Interviewer: The target is ribosomal protein L37E: MPGWKIGQDIQDLLAYAKAEGAAGYEVHEVRLCQCASCGGRVFGLHGDPEENTAKRLCRGCGREHFIADSGDYWDDSKAGIMVCECDGDSDEEDFELAVAFSLYEGGDGIRALAVSSRCVACGRLGYWDDWMVRSGDLHLLDLA

The starting minibinder is: MIKALRMKTEDGVIYRLDLEELPEKLKKEKIAKIFKLVREDEEVRPVRPNLPTGGFFIKIPKGKDDEEVIELIFKKIEKYLKKLNQ

Here is the predicted structure of the unmutated complex.
Amino acid sequence: MPGWKIGQDIQDLLAYAKAEGAAGYEVHEVRLCQCASCGGRVFGLHGDPEENTAKRLCRGCGREHFIADSGDYWDDSKAGIMVCECDGDSDEEDFELAVAFSLYEGGDGIRALAVSSRCVACGRLGYWDDWMVRSGDLHLLDLA
Amino acid sequence: MIKALRMKTEDGVIYRLDLEELPEKLKKEKIAKIFKLVREDEEVRPVRPNLPTGGFFIKIPKGKDDEEVIELIFKKIEKYLKKLNQ
């Protein structure tokens, strides 16, 4: 059904991520996901909504990366694969990704994050999942 | 309007349902009532509500036409919300 927001590019994804909030909190930082090994920006997205975890898989080189604190809670047997059904075609699995972060007052730590996506095939923008981080350590801004 | 994101798993398809485009922001009690409505449906298994965003996750077991099932679930939710808002 129509009603999805469509993004034309990465800038639309970043604006979407900022506008959607992070677990209901104001967004202070947005990070575009980019592969540390090859610089690629297209990923598969795996996650477990019961544990609030997300892992991105670089389509350029295959490197896996747990988003923020996800590696501490990851369970392969519970994880699923995000898909987009663009025009009723089955299961597009490639996305550009962004992580929105909400910080505590004073900027001393991360309160919450949200993972947003843009389907590379059709441009659909999506809000995948969000969670309150356990440790709030600011280094998590570098682990989008 | 109800938006959904879709995730494949080994034993079914999980949808994230976002109700934020409906006429009124979801309140705790509305989400709980919607969750009950979805739980009564034999075609789905609720996963969890996603407070505070007002969404929730449901799972449609393998072997069902998940697009057909989710369309019916959307219609049930929309009918309930229209009745509640009038």
């Amino acid at each position: 059904m129509p009603g999805w927001k469509i993004g034309q590019d990465i800038q639309d994804l970043l604006a979407y991520a900022k506008a959607e909030g992070a677990a209901g909190y104001e967004v202070h930082e947005v990070r575009l996901c980019q592969c540390a090994s090859c610089g690629g920006r297209v990923f598969g997205l795996h996650g477990d909504p019961e544990e609030n975890t997300a892992k991105r898989l670089c389509r350029g080189c295959g490197r896996e990366h747990f988003i923020a604190d996800s590696g501490d809670y990851w369970d392969d047997s519970k994880a699923g694969i995000m898909v987009c059904e663009c025009d009723g075609d089955s299961d597009e699995e490639d996305f550009e990704l962004a992580v929105a972060f909400s910080l505590y007052e004073g900027g001393d730590g991360i309160r919450a994050l949200a993972v947003s996506s843009r389907c590379v095939a059709c441009g659909r923008l999506g809000y995948w999942d969000d969670w309150m981080v356990r440790s709030g350590d600011l280094h998590l801004l570098d682990l989008a | 309007m109800i938006k959904a994101l879709r995730m494949k798993t080994e034993d079914g398809v999980i949808y994230r349902l976002d109700l934020e485009e409906l006429p009124e922001k979801l309140k705790k009690e509305k989400i709980a009532k919607i969750f009950k409505l979805v739980r009564e449906d034999e075609e789905v298994r609720p996963v969890r509500p996603n407070l505070p965003t007002g969404g929730f996750f449901i799972k449609i077991p393998k072997g069902k036409d998940d697009e057909e099932v989710i369309e019916l679930i959307f219609k049930k939710i929309e009918k309930y919300l229209k009745k509640l808002n009038q």

Every structure and binding outcome here is predicted by computation, not measured.

What's the binding outcome of the first step, R6V with M7F?

Designer: A predicted reduction. In the binder's first strand, Arg6 forms salt bridges with target Glu85 and Asp91, while Met7 rests against target residues including Pro49 and Trp128. Valine removes the charge and phenylalanine adds rigid bulk. Either could hurt, but the variant has no reliable modelled placement. The starting sequence remains the working design.

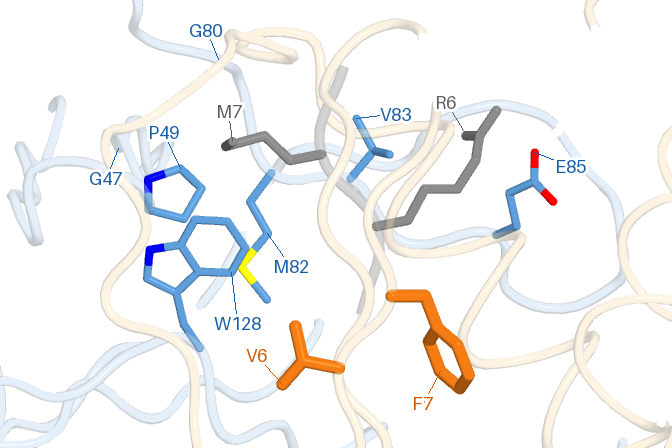
R6V and M7F are overlaid on the earlier pose near target Pro49, Glu85 and Trp128, with old side chains gray, new ones orange and target residues blue. Throughout, dashed lines are the polar contacts of just the one model drawn; some don't hold up in repeat predictions, and the text doesn't count them.

Interviewer: Is the effect of R6Y with M7E on affinity positive, negative, or null?

Designer: Negative, by prediction, so both are dropped. The new contacts are uncertain. Tyrosine cannot replace arginine's salt bridges, and glutamate brings charge to methionine's largely nonpolar site, but their effects cannot be separated here.

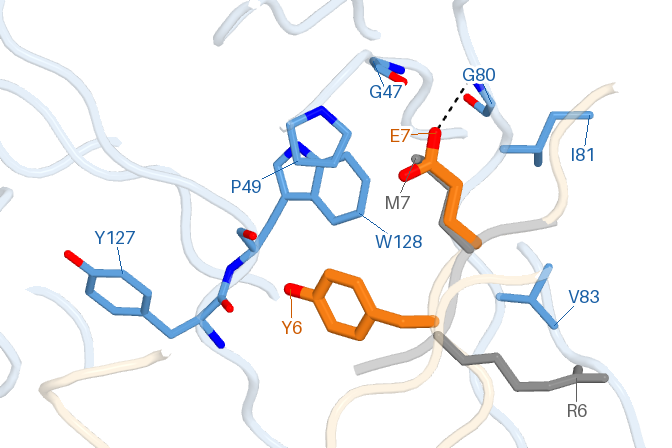
R6Y and M7E are shown with target Pro49, Val83 and Trp128.

Interviewer: Which direction does affinity move with A4V and E21D?

Designer: Predicted affinity stays put. Binder position 4 only grazes target Trp4 as either alanine or valine, and shortening loop residue Glu21 loses just a faint contact with target Gly3. Neither mutation is kept.

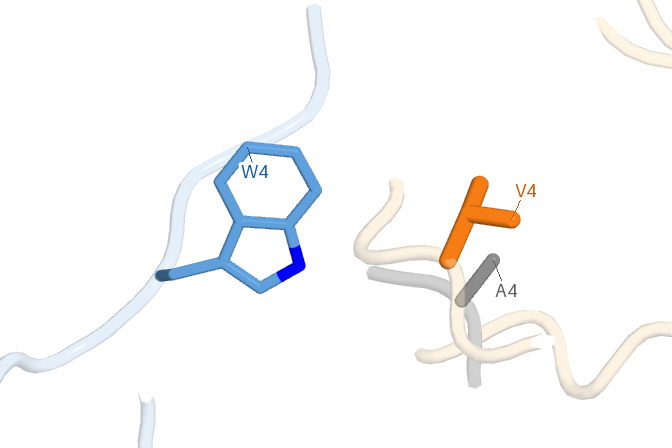
A4V is shown beside target Trp4.

Interviewer: Is complex formation favoured or disfavoured by R6Y alone?

Designer: Strongly disfavoured in the prediction, so it is discarded. Besides its salt bridges, binder Arg6 makes a backbone hydrogen bond with target Val83. With tyrosine, no dependable bound arrangement emerges, suggesting that a neutral ring is a poor match for this acidic patch.

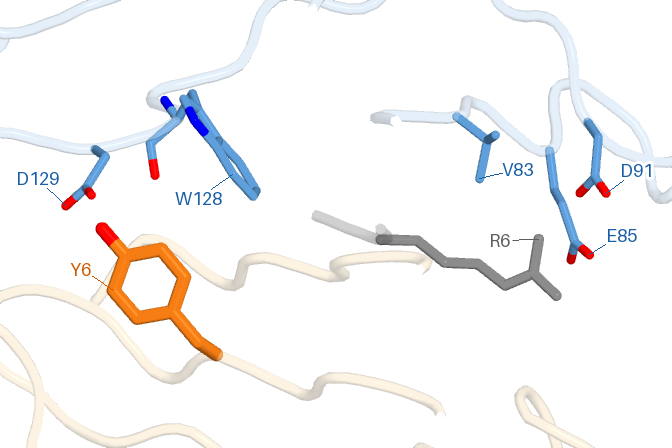
R6Y is overlaid on the earlier pose near target Val83, Glu85 and Asp91.

Interviewer: Would you classify K8V as affinity-enhancing, affinity-reducing, or neutral?

Designer: Sharply affinity-reducing, as modelled, and it is not kept. Binder Lys8 pairs its backbone with target Ile81, lies against Val83 and forms salt bridges with Asp91 and Glu93. The variant cannot be placed with confidence. Lost charge could matter, as could valine's short, branched shape.

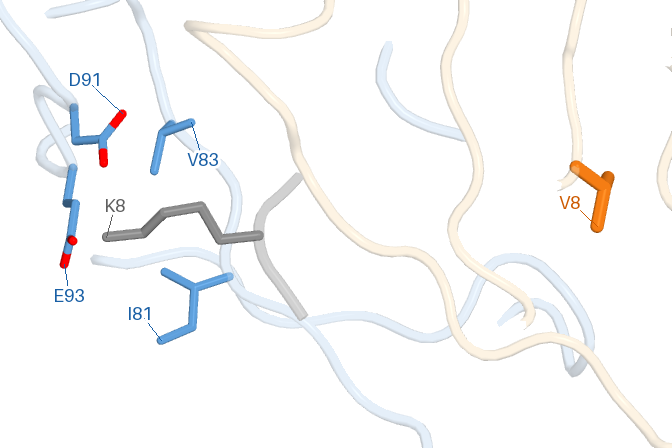
K8V is overlaid on the earlier pose near target Ile81, Val83, Asp91 and Glu93.

Interviewer: Help me understand how L5Y affects recognition of the target.

Designer: Predicted recognition improves. Leu5, in the binder's first strand, sits against target Trp4, Met82, Gly126 and Trp128. Tyrosine keeps Trp4 and Gly126, trades the others for Tyr127, and hydrogen-bonds to that residue's backbone. A ring with a polar tip probably suits this aromatic patch with an accessible backbone. Binder Arg48 also gains contact with target Pro49, and L5Y enters the working design.

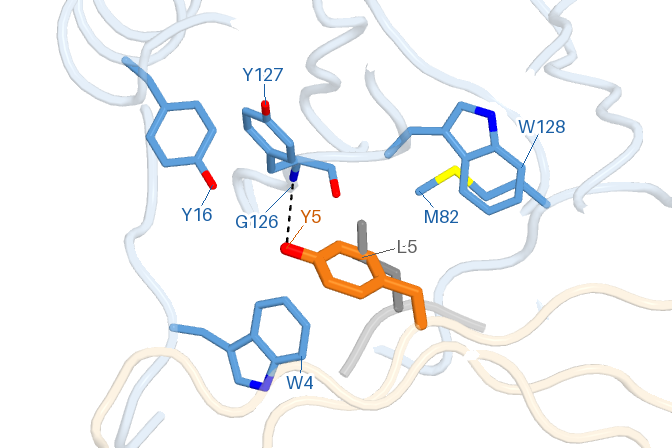
L5Y is shown with target Trp4, Met82, Gly126, Tyr127 and Trp128.

Interviewer: What's the binding outcome of F57I?

Designer: A large predicted reduction. Phe57, in the binder's fourth strand, leans on target Pro49, and the isoleucine variant has no trustworthy placement. Aromatic faces stack well against proline, so being hydrophobic may not be enough here. Phenylalanine stays.

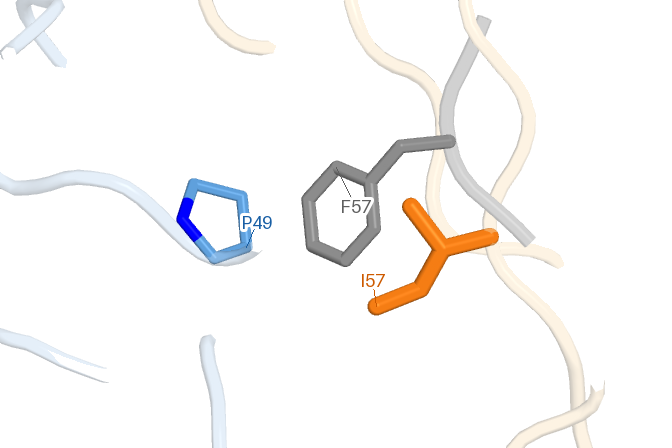
F57I is shown beside target Pro49.

Interviewer: Is the effect of R48K positive, negative, or null?

Designer: Positive for predicted affinity. In the binder's third strand, lysine retains arginine's contact with target Pro49 and salt bridge with Asp129. It exchanges a hydrogen bond to the Pro49 backbone for bonds to target Asn52 and the Asp130 backbone, so its compact charged tip may fit better. Nearby packing shifts too, with binder Met7 reaching target Met82 and binder Arg6 easing off target Glu85. R48K is carried forward.

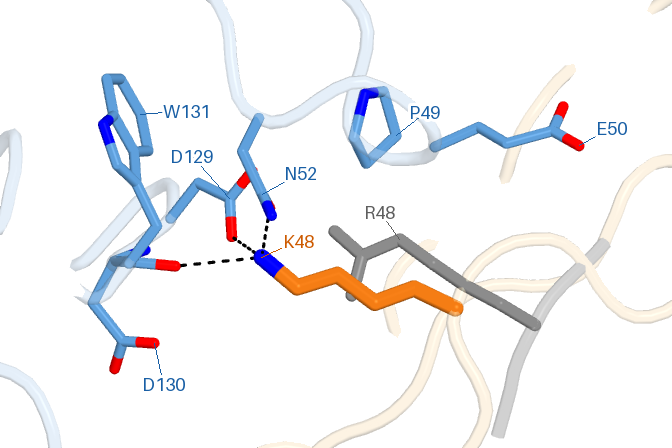
R48K is shown with target Pro49, Asn52, Asp129 and Asp130.

Interviewer: Which way does affinity move with R6K?

Designer: Essentially nowhere, in the prediction. Lysine preserves the backbone bond to target Val83 and the salt bridge with Asp91, and adds one with Glu85. Either long, positive side chain seems to serve, and the working design keeps arginine.

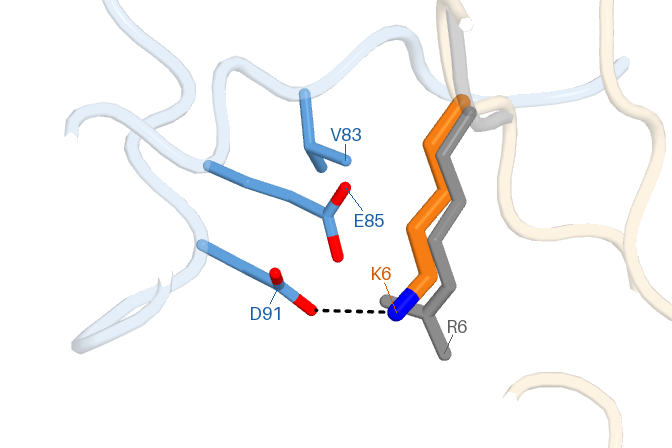
R6K is shown with target Val83, Glu85 and Asp91.

Interviewer: Do G54I and L81N together favour or disfavour complex formation?

Designer: They are predicted to disfavour it, and both are dropped. Neither position, in the binder's fourth strand and second helix respectively, holds a target contact before or after. Contacts shift elsewhere, including a lost hydrogen bond from binder Arg16 to the target Trp128 backbone. The effect may run through the fold, but neither mutation can be singled out.

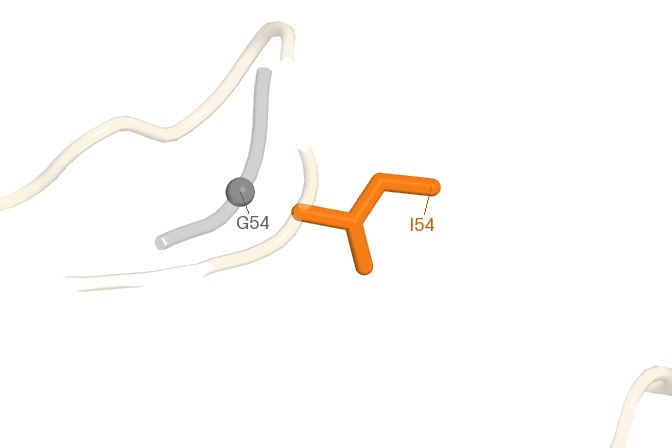
G54I is shown with no target residue close enough to draw.

Interviewer: How would you classify the step combining E20S and E24D?

Designer: Affinity-enhancing, as computed, and both join the working design. These binder loop positions make no lasting target contact in either form. Elsewhere, binder Met1 meets target Gly3 and binder Asn50 hydrogen-bonds to target Asp130, while binder Arg16 loses its bond to target Trp128. The benefit appears indirect and belongs to the pair.

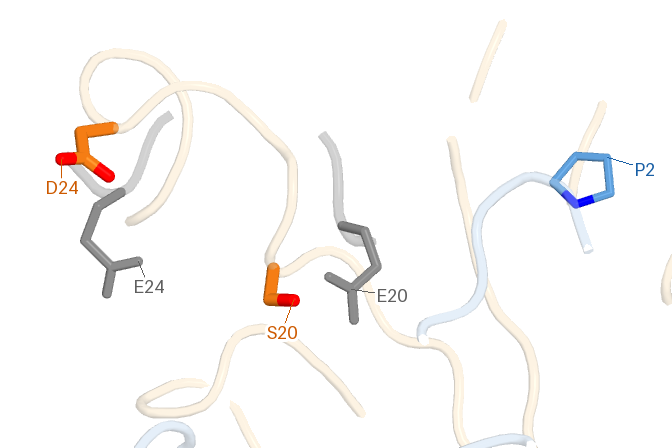
E20S and E24D are shown with target Pro2.

Interviewer: I wonder what L81E does to recognition.

Designer: Predicted recognition suffers, so leucine stays. Neither side chain engages the target, though binder Asn50 loses its bond to target Asp130. Both variants with a polar residue at binder position 81 fare worse, hinting that leucine supports the fold.

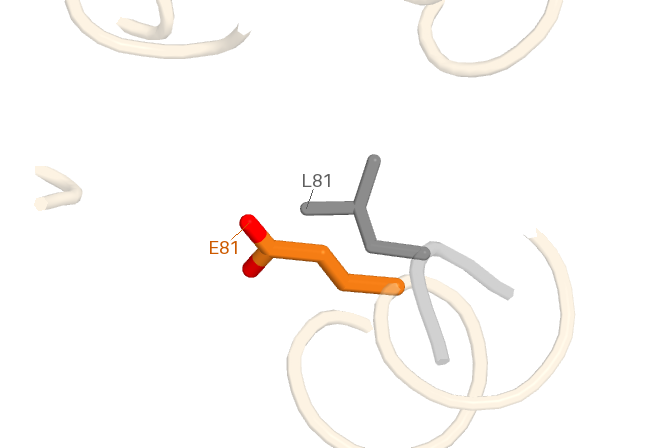
L81E is shown with no target residue in drawing range.

Interviewer: What's the binding outcome of D65N?

Designer: No meaningful predicted shift. This binder loop position has no stable target contact with or without its charge, and the mutation is left out.

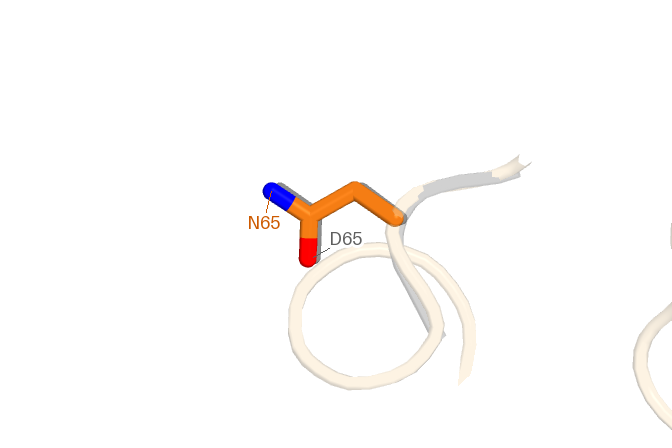
D65N is shown with no target residue nearby.

Interviewer: Is V47L with P52R positive, negative, or null for affinity?

Designer: Null, as modelled. At binder position 47, leucine keeps valine's contact with target Glu50 but loses Pro49. Binder Pro52 only brushes target Ala23 and Gly24, whereas arginine settles against Gly24 and Tyr25. Other contacts come and go, so gains and losses may cancel. Neither mutation is adopted.

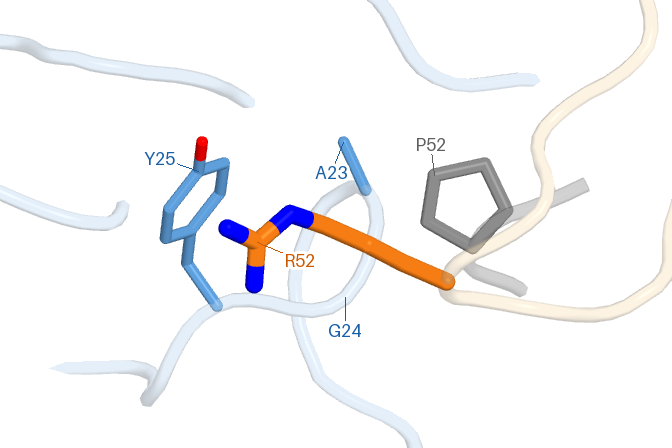
P52R is shown with target Ala23, Gly24 and Tyr25.

Interviewer: Which direction does affinity take with K8L?

Designer: It is predicted to hold level, and lysine stays. Leucine loses the salt bridge with target Glu93 but preserves the Ile81 backbone bond and Val83 packing. Charge therefore looks dispensable here. Valine's problem may be its shape, although that earlier step involves a different working design.

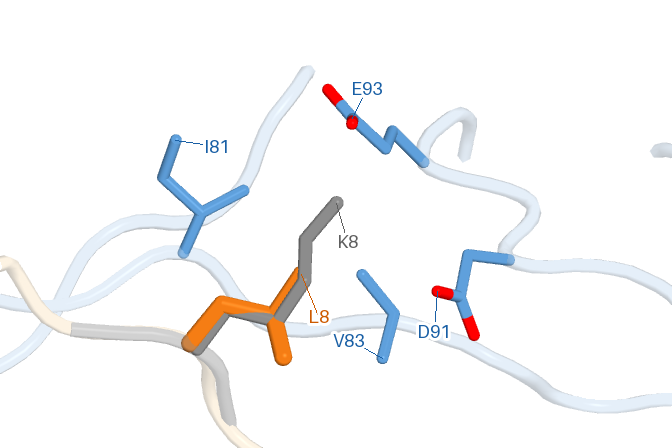
K8L is shown with target Ile81, Val83, Asp91 and Glu93.

Interviewer: Is complex formation favoured or disfavoured by L72K with F74I?

Designer: Favoured, in the prediction, and both are kept. These positions in the binder's second helix have no persistent target contact before or after. Binder Tyr5 gains packing with target Trp128, while binder Met7 loses it with target Ile81. Those shifts do not clearly explain the gain.

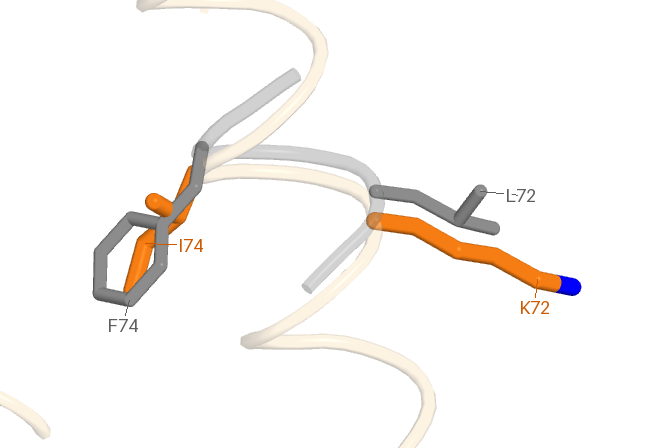
L72K and F74I are shown with no target residue close by.

Interviewer: Which design is best overall?

Designer: The one carrying L5Y, E20S, E24D, R48K, L72K and F74I. Its interface is confidently modelled, and it is predicted to bind far better than the start: MIKAYRMKTEDGVIYRLDLSELPDKLKKEKIAKIFKLVREDEEVRPVKPNLPTGGFFIKIPKGKDDEEVIEKIIKKIEKYLKKLNQ

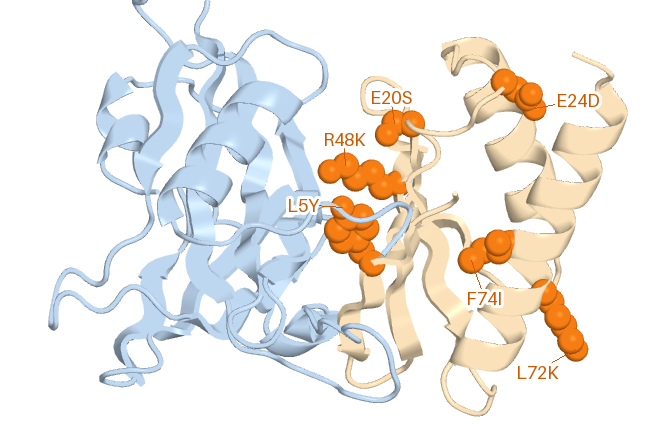
The final complex shows the target in pale blue, the binder in pale orange and the mutated side chains as orange spheres.

Interviewer: What does this target want from a binder?

Designer: The predictions favour a first strand that pairs its backbone with target Ile81 and Val83. Along it, they favour tyrosine at position 5 against target Trp4, Tyr127 and Trp128, and arginine or lysine at 6 facing target Glu85 and Asp91. Methionine at 7 covers a nonpolar patch, though no step isolates its role, and position 8 accepts lysine or leucine. Beyond that strand, they favour lysine at binder position 48 for target Asn52, Asp129 and Asp130, and phenylalanine at 57 against target Pro49.

They argue against tyrosine at binder position 6, valine at 8, isoleucine at 57 and probably polar residues at 81. Positions away from the target also deserve attention, since mutations there can move predicted binding in either direction.